Researcher: The target is an alpha/beta hydrolase from Actinomycetes, possibly one domain of it: MVGGTDPADTVLVGHSIGGVNVLRLLETHDPDRDGRFAGAVLVATPARDVGYEALEEFFAAPLDWPRIRRAATSIRVLTAVDDPVLAPDPIEHVRTFATELGATATVTAGGAHFGATPDDHIELPEVVHLIRDCLTGPR

The starting nanobody, numbered sequentially, is: QVQLVESGGGLVQPRGSLRLSCAASGFTSKIMVMSWYRQAPGKEREMVSTINTKVGYTNYSDSVKGRFTISRDNAKNTVYLHMNSLKPEDTAVYYCNAYNFDDDPWGQGTQVTVSS

Modeller: All structures and binding outcomes here are computed predictions, not measurements.

Researcher: What happens with methionine in place of the binder's Tyr57 and asparagine in place of Tyr99? In CDR2, Tyr57 lies against the target's Ala87 and Pro88; in CDR3, Tyr99 meets its Val85 and His113.

Modeller: This mutant is predicted to bind about equally well, so the starting design remains the reference. Met57 keeps both contacts, while Asn99 reaches Val85 but not His113. New contacts elsewhere may offset the losses.

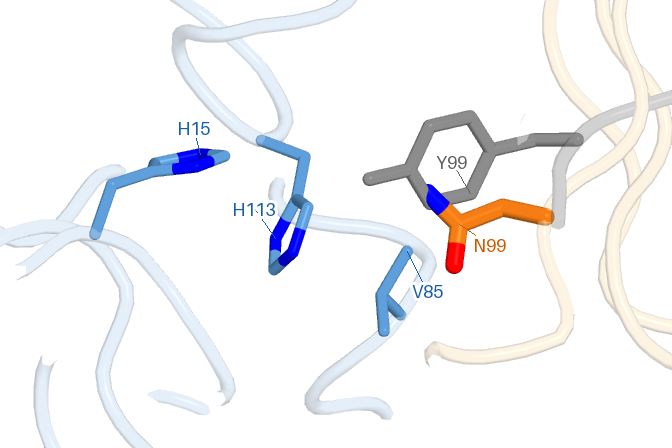
Asparagine in place of Tyr99 near His15, Val85 and His113, with the old side chain gray, the new one orange and target residues blue. The close-ups each come from a single predicted structure, whose polar contacts are dashed; the text goes by what most predictions agree on, which may be fewer bonds.

Researcher: And valine in place of Asn52? This CDR2 residue hydrogen-bonds to the target's Tyr52 and Pro84 backbone, and touches Ala87.

Modeller: That is expected to be a weaker binder, with no reliable placement on the target. Valine's side chain cannot form hydrogen bonds, which probably costs the loop an anchor.

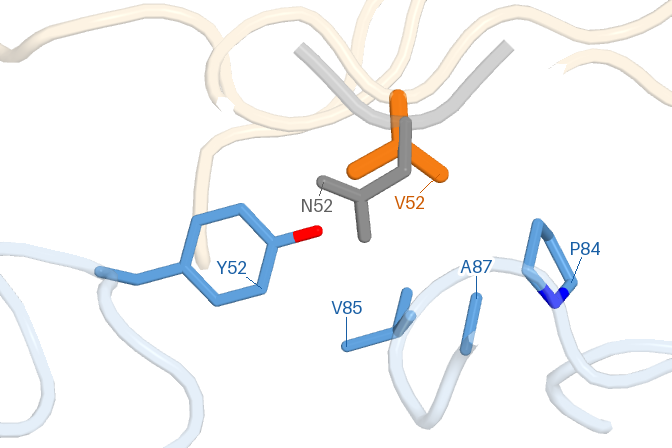
Valine in place of Asn52, with the target's Tyr52, Pro84, Val85 and Ala87.

Researcher: Take methionine in place of Asn59 in CDR2 and serine in place of Asp104 in CDR3. Asn59 only grazes the target's Asp82, and Asp104 its Ala116 and Thr117.

Modeller: The pair is predicted to bind better and becomes the reference. Met59 rests against Asp82 and Pro84, while Ser104 remains peripheral. Methionine's greater reach may help, as may removing a negative charge near an acidic target loop, but the effects cannot be separated.

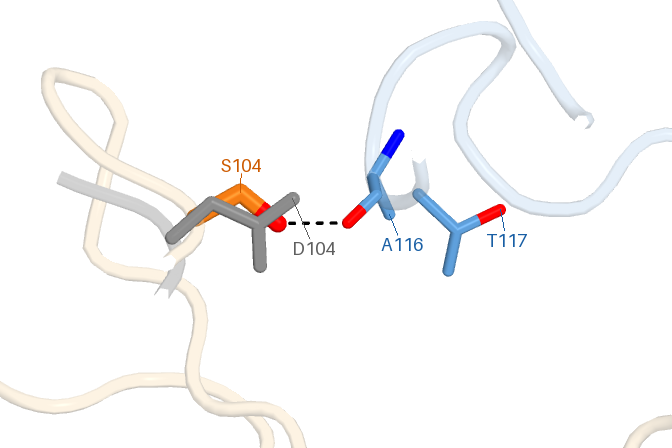
Serine in place of Asp104, beside the target's Ala116 and Thr117.

Researcher: What about asparagine in place of Lys30 and arginine in place of Met32, both in CDR1, plus aspartate in place of Tyr99? On the target, Lys30 brushes Glu53, Met32 contacts Tyr52 and Val85, and Tyr99 covers Val85, His113 and Ala116.

Modeller: It is predicted to bind far worse, and its position is uncertain. Placing two charges against largely nonpolar surface is a plausible cause.

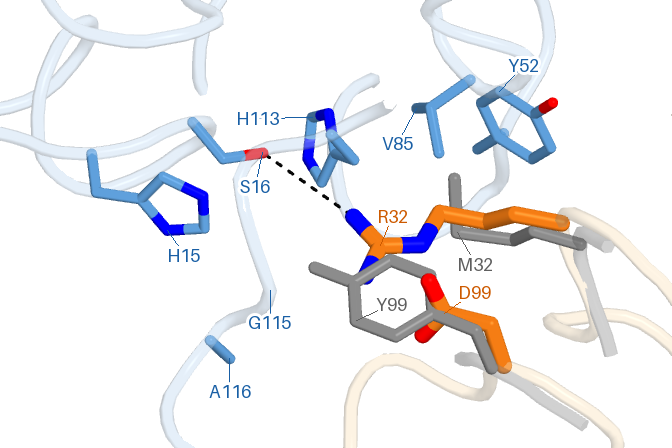
Arginine in place of Met32 and aspartate in place of Tyr99, near the target's Tyr52, Val85 and His113.

Researcher: Suppose we use arginine in place of Lys30, aspartate in place of Asn52 and lysine in place of Phe101. Lys30 skims the target's Glu53, Asn52 makes its hydrogen bonds, and CDR3's Phe101 nestles among the target's Ile17, Tyr52, Ala54, Leu55 and Val85.

Modeller: A much weaker binder is expected, without a dependable pose. Lysine may suit that hydrophobic patch poorly, and aspartate cannot donate hydrogen bonds as asparagine does.

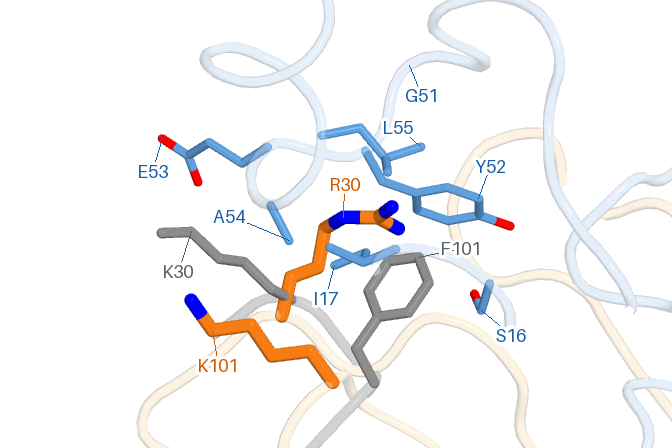
Lysine in place of Phe101 and arginine in place of Lys30, overlaid on the earlier pose near the target's Ile17, Tyr52 and Glu53.

Researcher: How about lysine in place of Met32, which touches the target's Tyr52 and Val85, and tryptophan in place of Tyr57, which touches Ala87 and Pro88?

Modeller: This mutant is predicted to bind much worse, and no clear arrangement emerges. Position 32 again carries a charge toward nonpolar neighbours, though tryptophan's bulk could also matter.

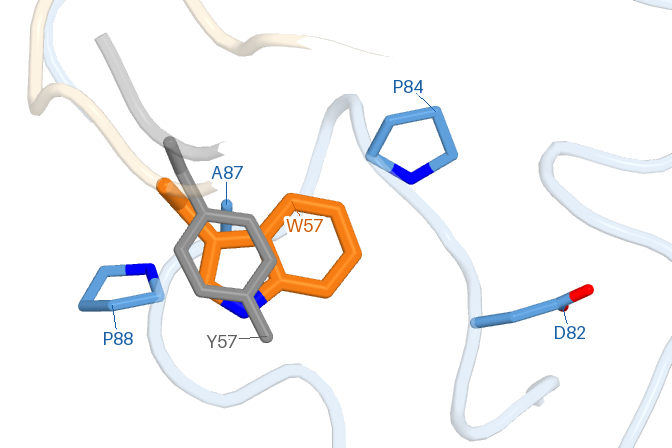
Tryptophan in place of Tyr57, near the target's Pro84, Ala87 and Pro88.

Researcher: Consider tyrosine in place of both Thr50 and Asn52 in CDR2, with methionine in place of Phe101. Thr50 touches the target's Pro84, Asn52 bonds to that residue's backbone, and Phe101 occupies the Ile17 patch.

Modeller: It is expected to be a far weaker binder, with no trustworthy pose. Two large rings may crowd the Pro84 loop, while position 101 loses its aromatic surface.

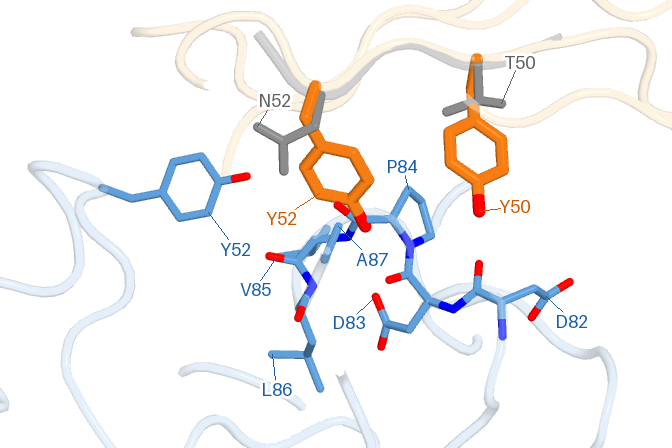
Tyrosine in place of Asn52 and Thr50, overlaid on the earlier pose near the target's Pro84, Val85 and Ala87.

Researcher: What of phenylalanine in place of Ser29, glycine in place of Tyr99 and glutamine in place of Ser104? Ser29, in CDR1, has no lasting contact, Tyr99 covers the target's Val85, His113 and Ala116, and Ser104 grazes Ala116 and Thr117.

Modeller: The combination is predicted to bind worse and cannot be placed reliably. Glycine might leave a gap and loosen CDR3, but the other mutations could contribute.

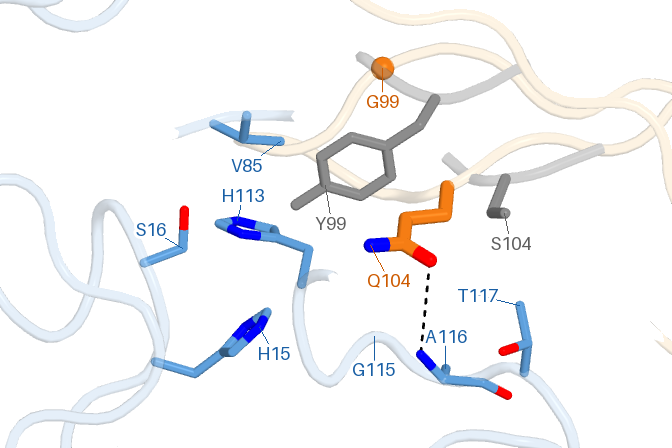
Glycine in place of Tyr99 and glutamine in place of Ser104, near the target's Val85, His113 and Ala116.

Researcher: And glutamate in place of Tyr57, on the target's Ala87 and Pro88, with phenylalanine in place of Tyr99, beside His113?

Modeller: A weaker binder is expected, its orientation unresolved. Glutamate may be a poor partner for alanine and proline, although the missing hydroxyl at 99 cannot be ruled out.

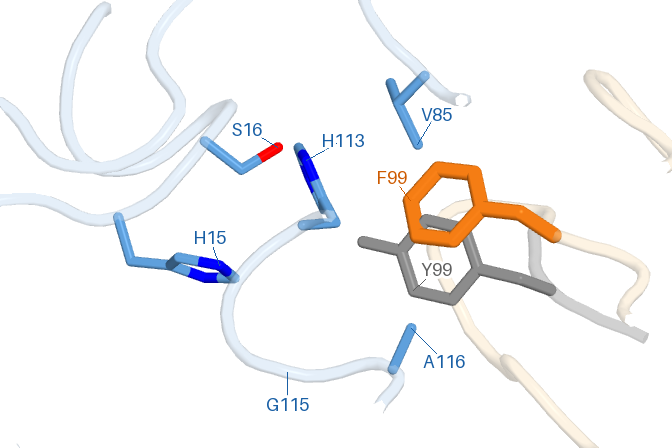
Phenylalanine in place of Tyr99, near the target's Val85, His113 and Ala116.

Researcher: Take serine in place of Met32, leucine in place of Met59 and isoleucine in place of Phe101. The originals contact the target around Tyr52, Pro84 and Ile17, respectively.

Modeller: This one is predicted to bind far worse, with no convincing pose. Shortening all three side chains probably strips away too much packing.

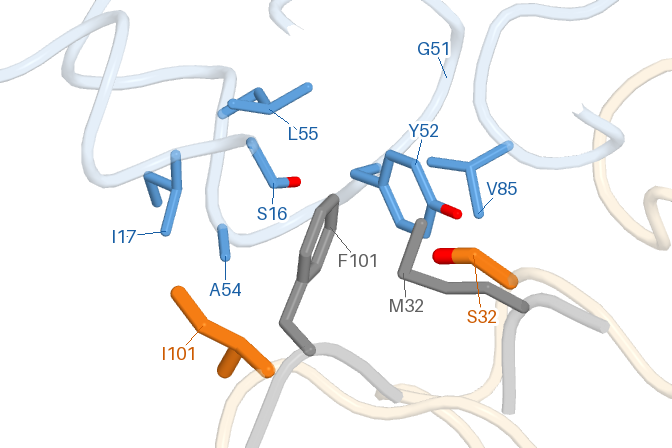
Isoleucine in place of Phe101 and serine in place of Met32, near the target's Ile17, Tyr52 and Val85.

Researcher: What does arginine in place of Asn97 do? That CDR3 residue hardly reaches the target's Thr117.

Modeller: The mutant is predicted to bind worse and lacks a reliable placement. So faint an original contact does not explain the result.

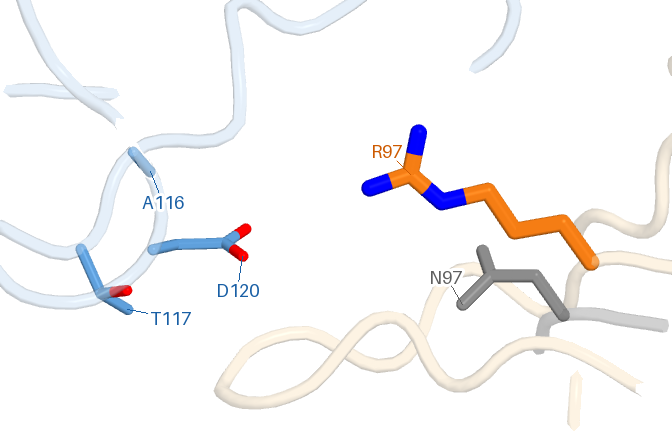
Arginine in place of Asn97, near the target's Ala116, Thr117 and Asp120.

Researcher: And asparagine in place of Val55, a CDR2 residue with no persistent target contact in the reference?

Modeller: It is expected to be a stronger binder and takes over as the reference. Asn55 hydrogen-bonds to the target's Ala87 backbone, which valine's side chain cannot do. That apparently outweighs losing the bond between the binder's Asn52 and the target's Tyr52.

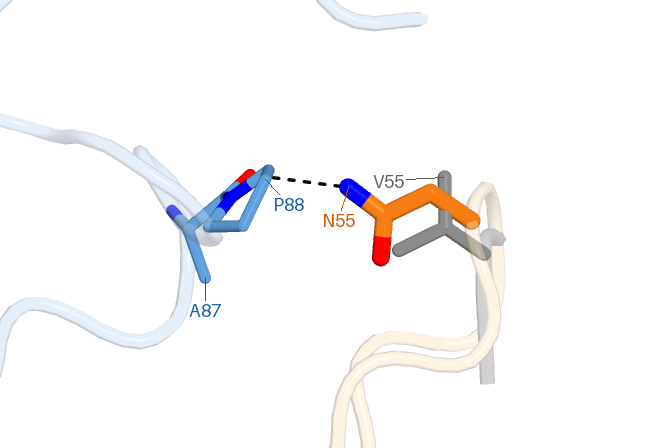
Asparagine in place of Val55, beside the target's Ala87 and Pro88.

Researcher: What about asparagine in place of Lys30, glutamine in place of CDR2's Lys54 and tryptophan in place of Phe101? Here Lys30 has no stable contact, Lys54 touches the target's Gly51, and Phe101 its Ile17.

Modeller: Together they are predicted to bind better, and all three carry forward. Asn30 packs against the target's Glu53 and hydrogen-bonds to the Gly51 and Glu53 backbone. Gln54 stays on Gly51, Trp101 spans Ser16, Ile17 and Tyr52, and Tyr99 gains a hydrogen bond to that tyrosine. Both the bonds and the broader ring may contribute.

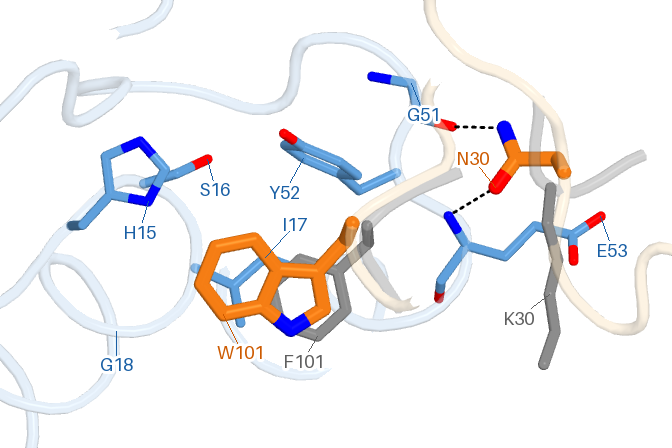
Tryptophan in place of Phe101 and asparagine in place of Lys30, near the target's Ile17, Gly51, Tyr52 and Glu53.

Researcher: How does leucine in place of Val33 fare? This CDR1 valine sits against the target's Pro84 and Val85.

Modeller: It is predicted to bind far worse. Leu33 keeps those contacts, but the binder's Asn30 loses its backbone bonds and Met32 leaves the target's Val50. The longer side chain seems to nudge CDR1 out of position.

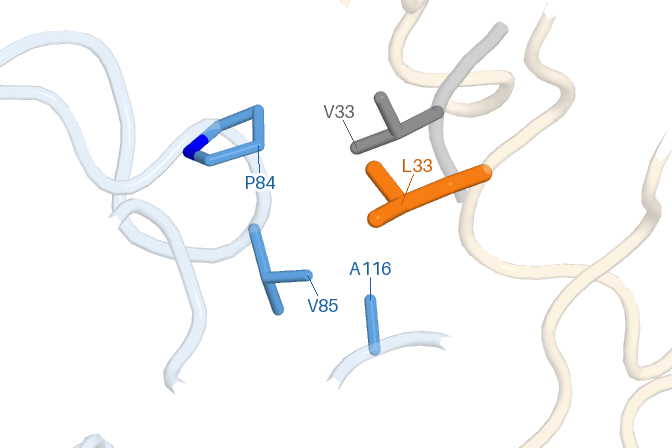
Leucine in place of Val33, near the target's Pro84, Val85 and Ala116.

Researcher: And aspartate in place of Tyr99 alone? The ring now contacts the target's Tyr52, Val85, His113 and Ala116, and hydrogen-bonds to Tyr52.

Modeller: A much weaker binder is expected. Asp99 only brushes His113, the nanobody shifts, and Asn30's bonds disappear. Since similarly sized asparagine was tolerated in an earlier pair, the charge may matter beyond the lost ring.

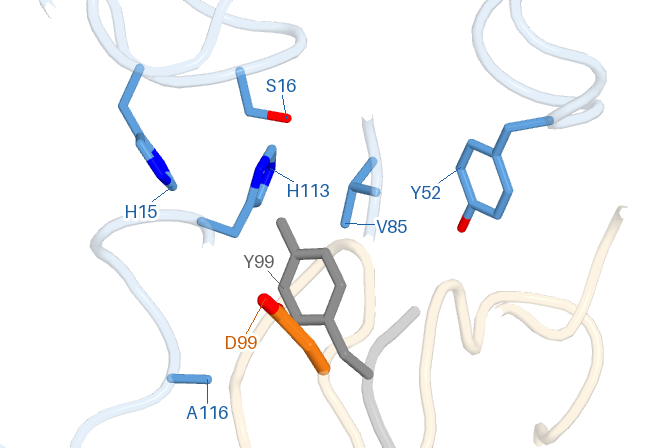
Aspartate in place of Tyr99, near the target's Tyr52, Val85, His113 and Ala116.

Researcher: Suppose we put serine in place of both Asn52, bonded to the target's Pro84 backbone, and Tyr57, resting on Ala87 and Pro88.

Modeller: That is predicted to bind much worse, with no settled pose. Serine may be too short to preserve either the bond or the packing.

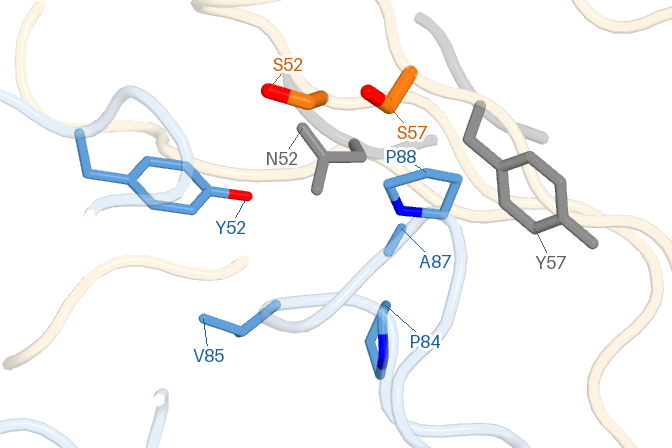
Serine in place of Tyr57 and Asn52, near the target's Pro84, Ala87 and Pro88.

Researcher: What about serine in place of Gln54, which touches the target's Gly51, and isoleucine in place of Tyr99, which bonds to Tyr52 and covers Val85, His113 and Ala116?

Modeller: The pair is expected to be a weaker binder. Ser54 bonds to the target's Val50 backbone and touches Tyr52. Ile99 keeps Val85, His113 and Ala116 but loses Tyr52, and Asn30's bonds vanish again. The gains apparently fail to compensate.

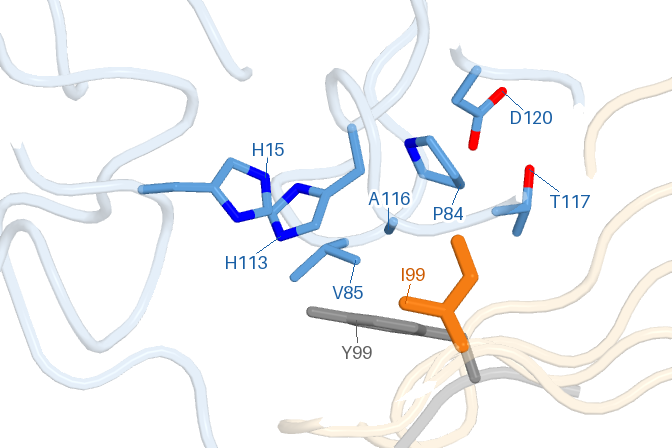
Isoleucine in place of Tyr99, near the target's Val85, His113 and Ala116.

Researcher: And tyrosine in place of Trp101, which lies against the target's Ser16, Ile17 and Tyr52?

Modeller: This mutant is predicted to bind better and becomes the reference. Tyr101 retains those contacts and hydrogen-bonds to the target's Gly18 backbone, while the binder's Asn52 gains a bond to the Val85 backbone. Tyrosine seems to combine aromatic packing with a well-placed hydroxyl.

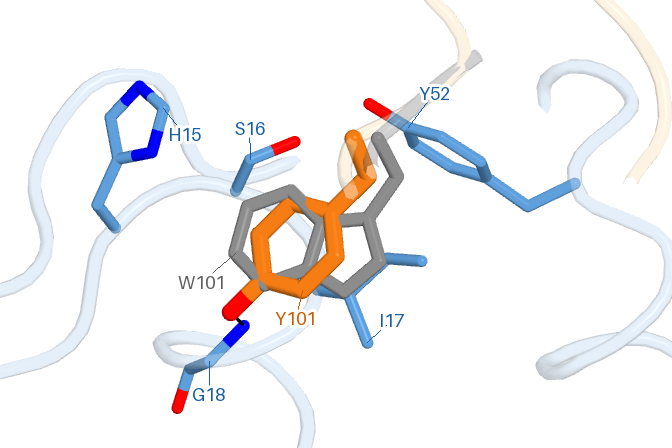
Tyrosine in place of Trp101, near the target's Ser16, Ile17, Gly18 and Tyr52.

Researcher: Which design is best overall?

Modeller: That last mutant, which carries Asn30, Gln54, Asn55, Met59, Tyr101 and Ser104. It has a confidently modelled interface and is predicted to bind far better than the start.

Its sequence is: QVQLVESGGGLVQPRGSLRLSCAASGFTSNIMVMSWYRQAPGKEREMVSTINTQNGYTMYSDSVKGRFTISRDNAKNTVYLHMNSLKPEDTAVYYCNAYNYDDSPWGQGTQVTVSS

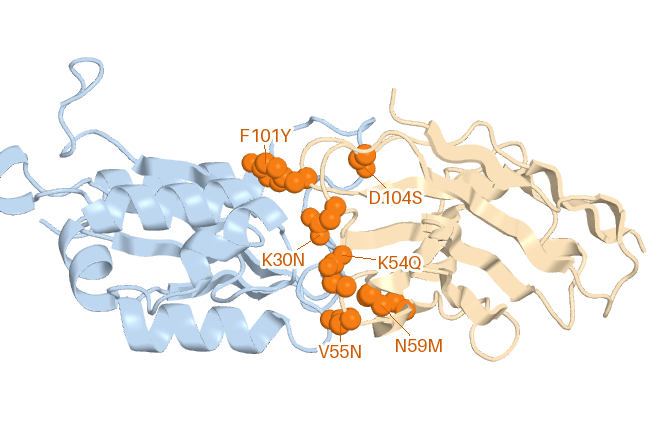
The final complex, with the target pale blue, the binder pale orange and side chains that differ from the start as orange spheres.

Researcher: So what does this target want from a binder?

Modeller: The predictions favor close nonpolar packing, supported by hydrogen bonds to the target's backbone. Along its Pro84 to Pro88 loop, they favor compact Val33 and Thr50 on the binder, larger Tyr57 and Met59, and asparagines at 52 and 55 to bond with the backbone. Around the target's Gly51 to Glu53, the binder's Asn30 supplies bonds and Met32 packing. Tyr99 suits the target's Val85 and His113, and position 101 favors an aromatic ring against Ile17, with tyrosine also reaching Gly18.

The predictions disfavor leucine at 33, valine at 52, arginine at 97 and aspartate at 99. Charges at 32, 57 or 101, and nonaromatic residues at 101, also look unfavorable, though that evidence comes only from combined mutations.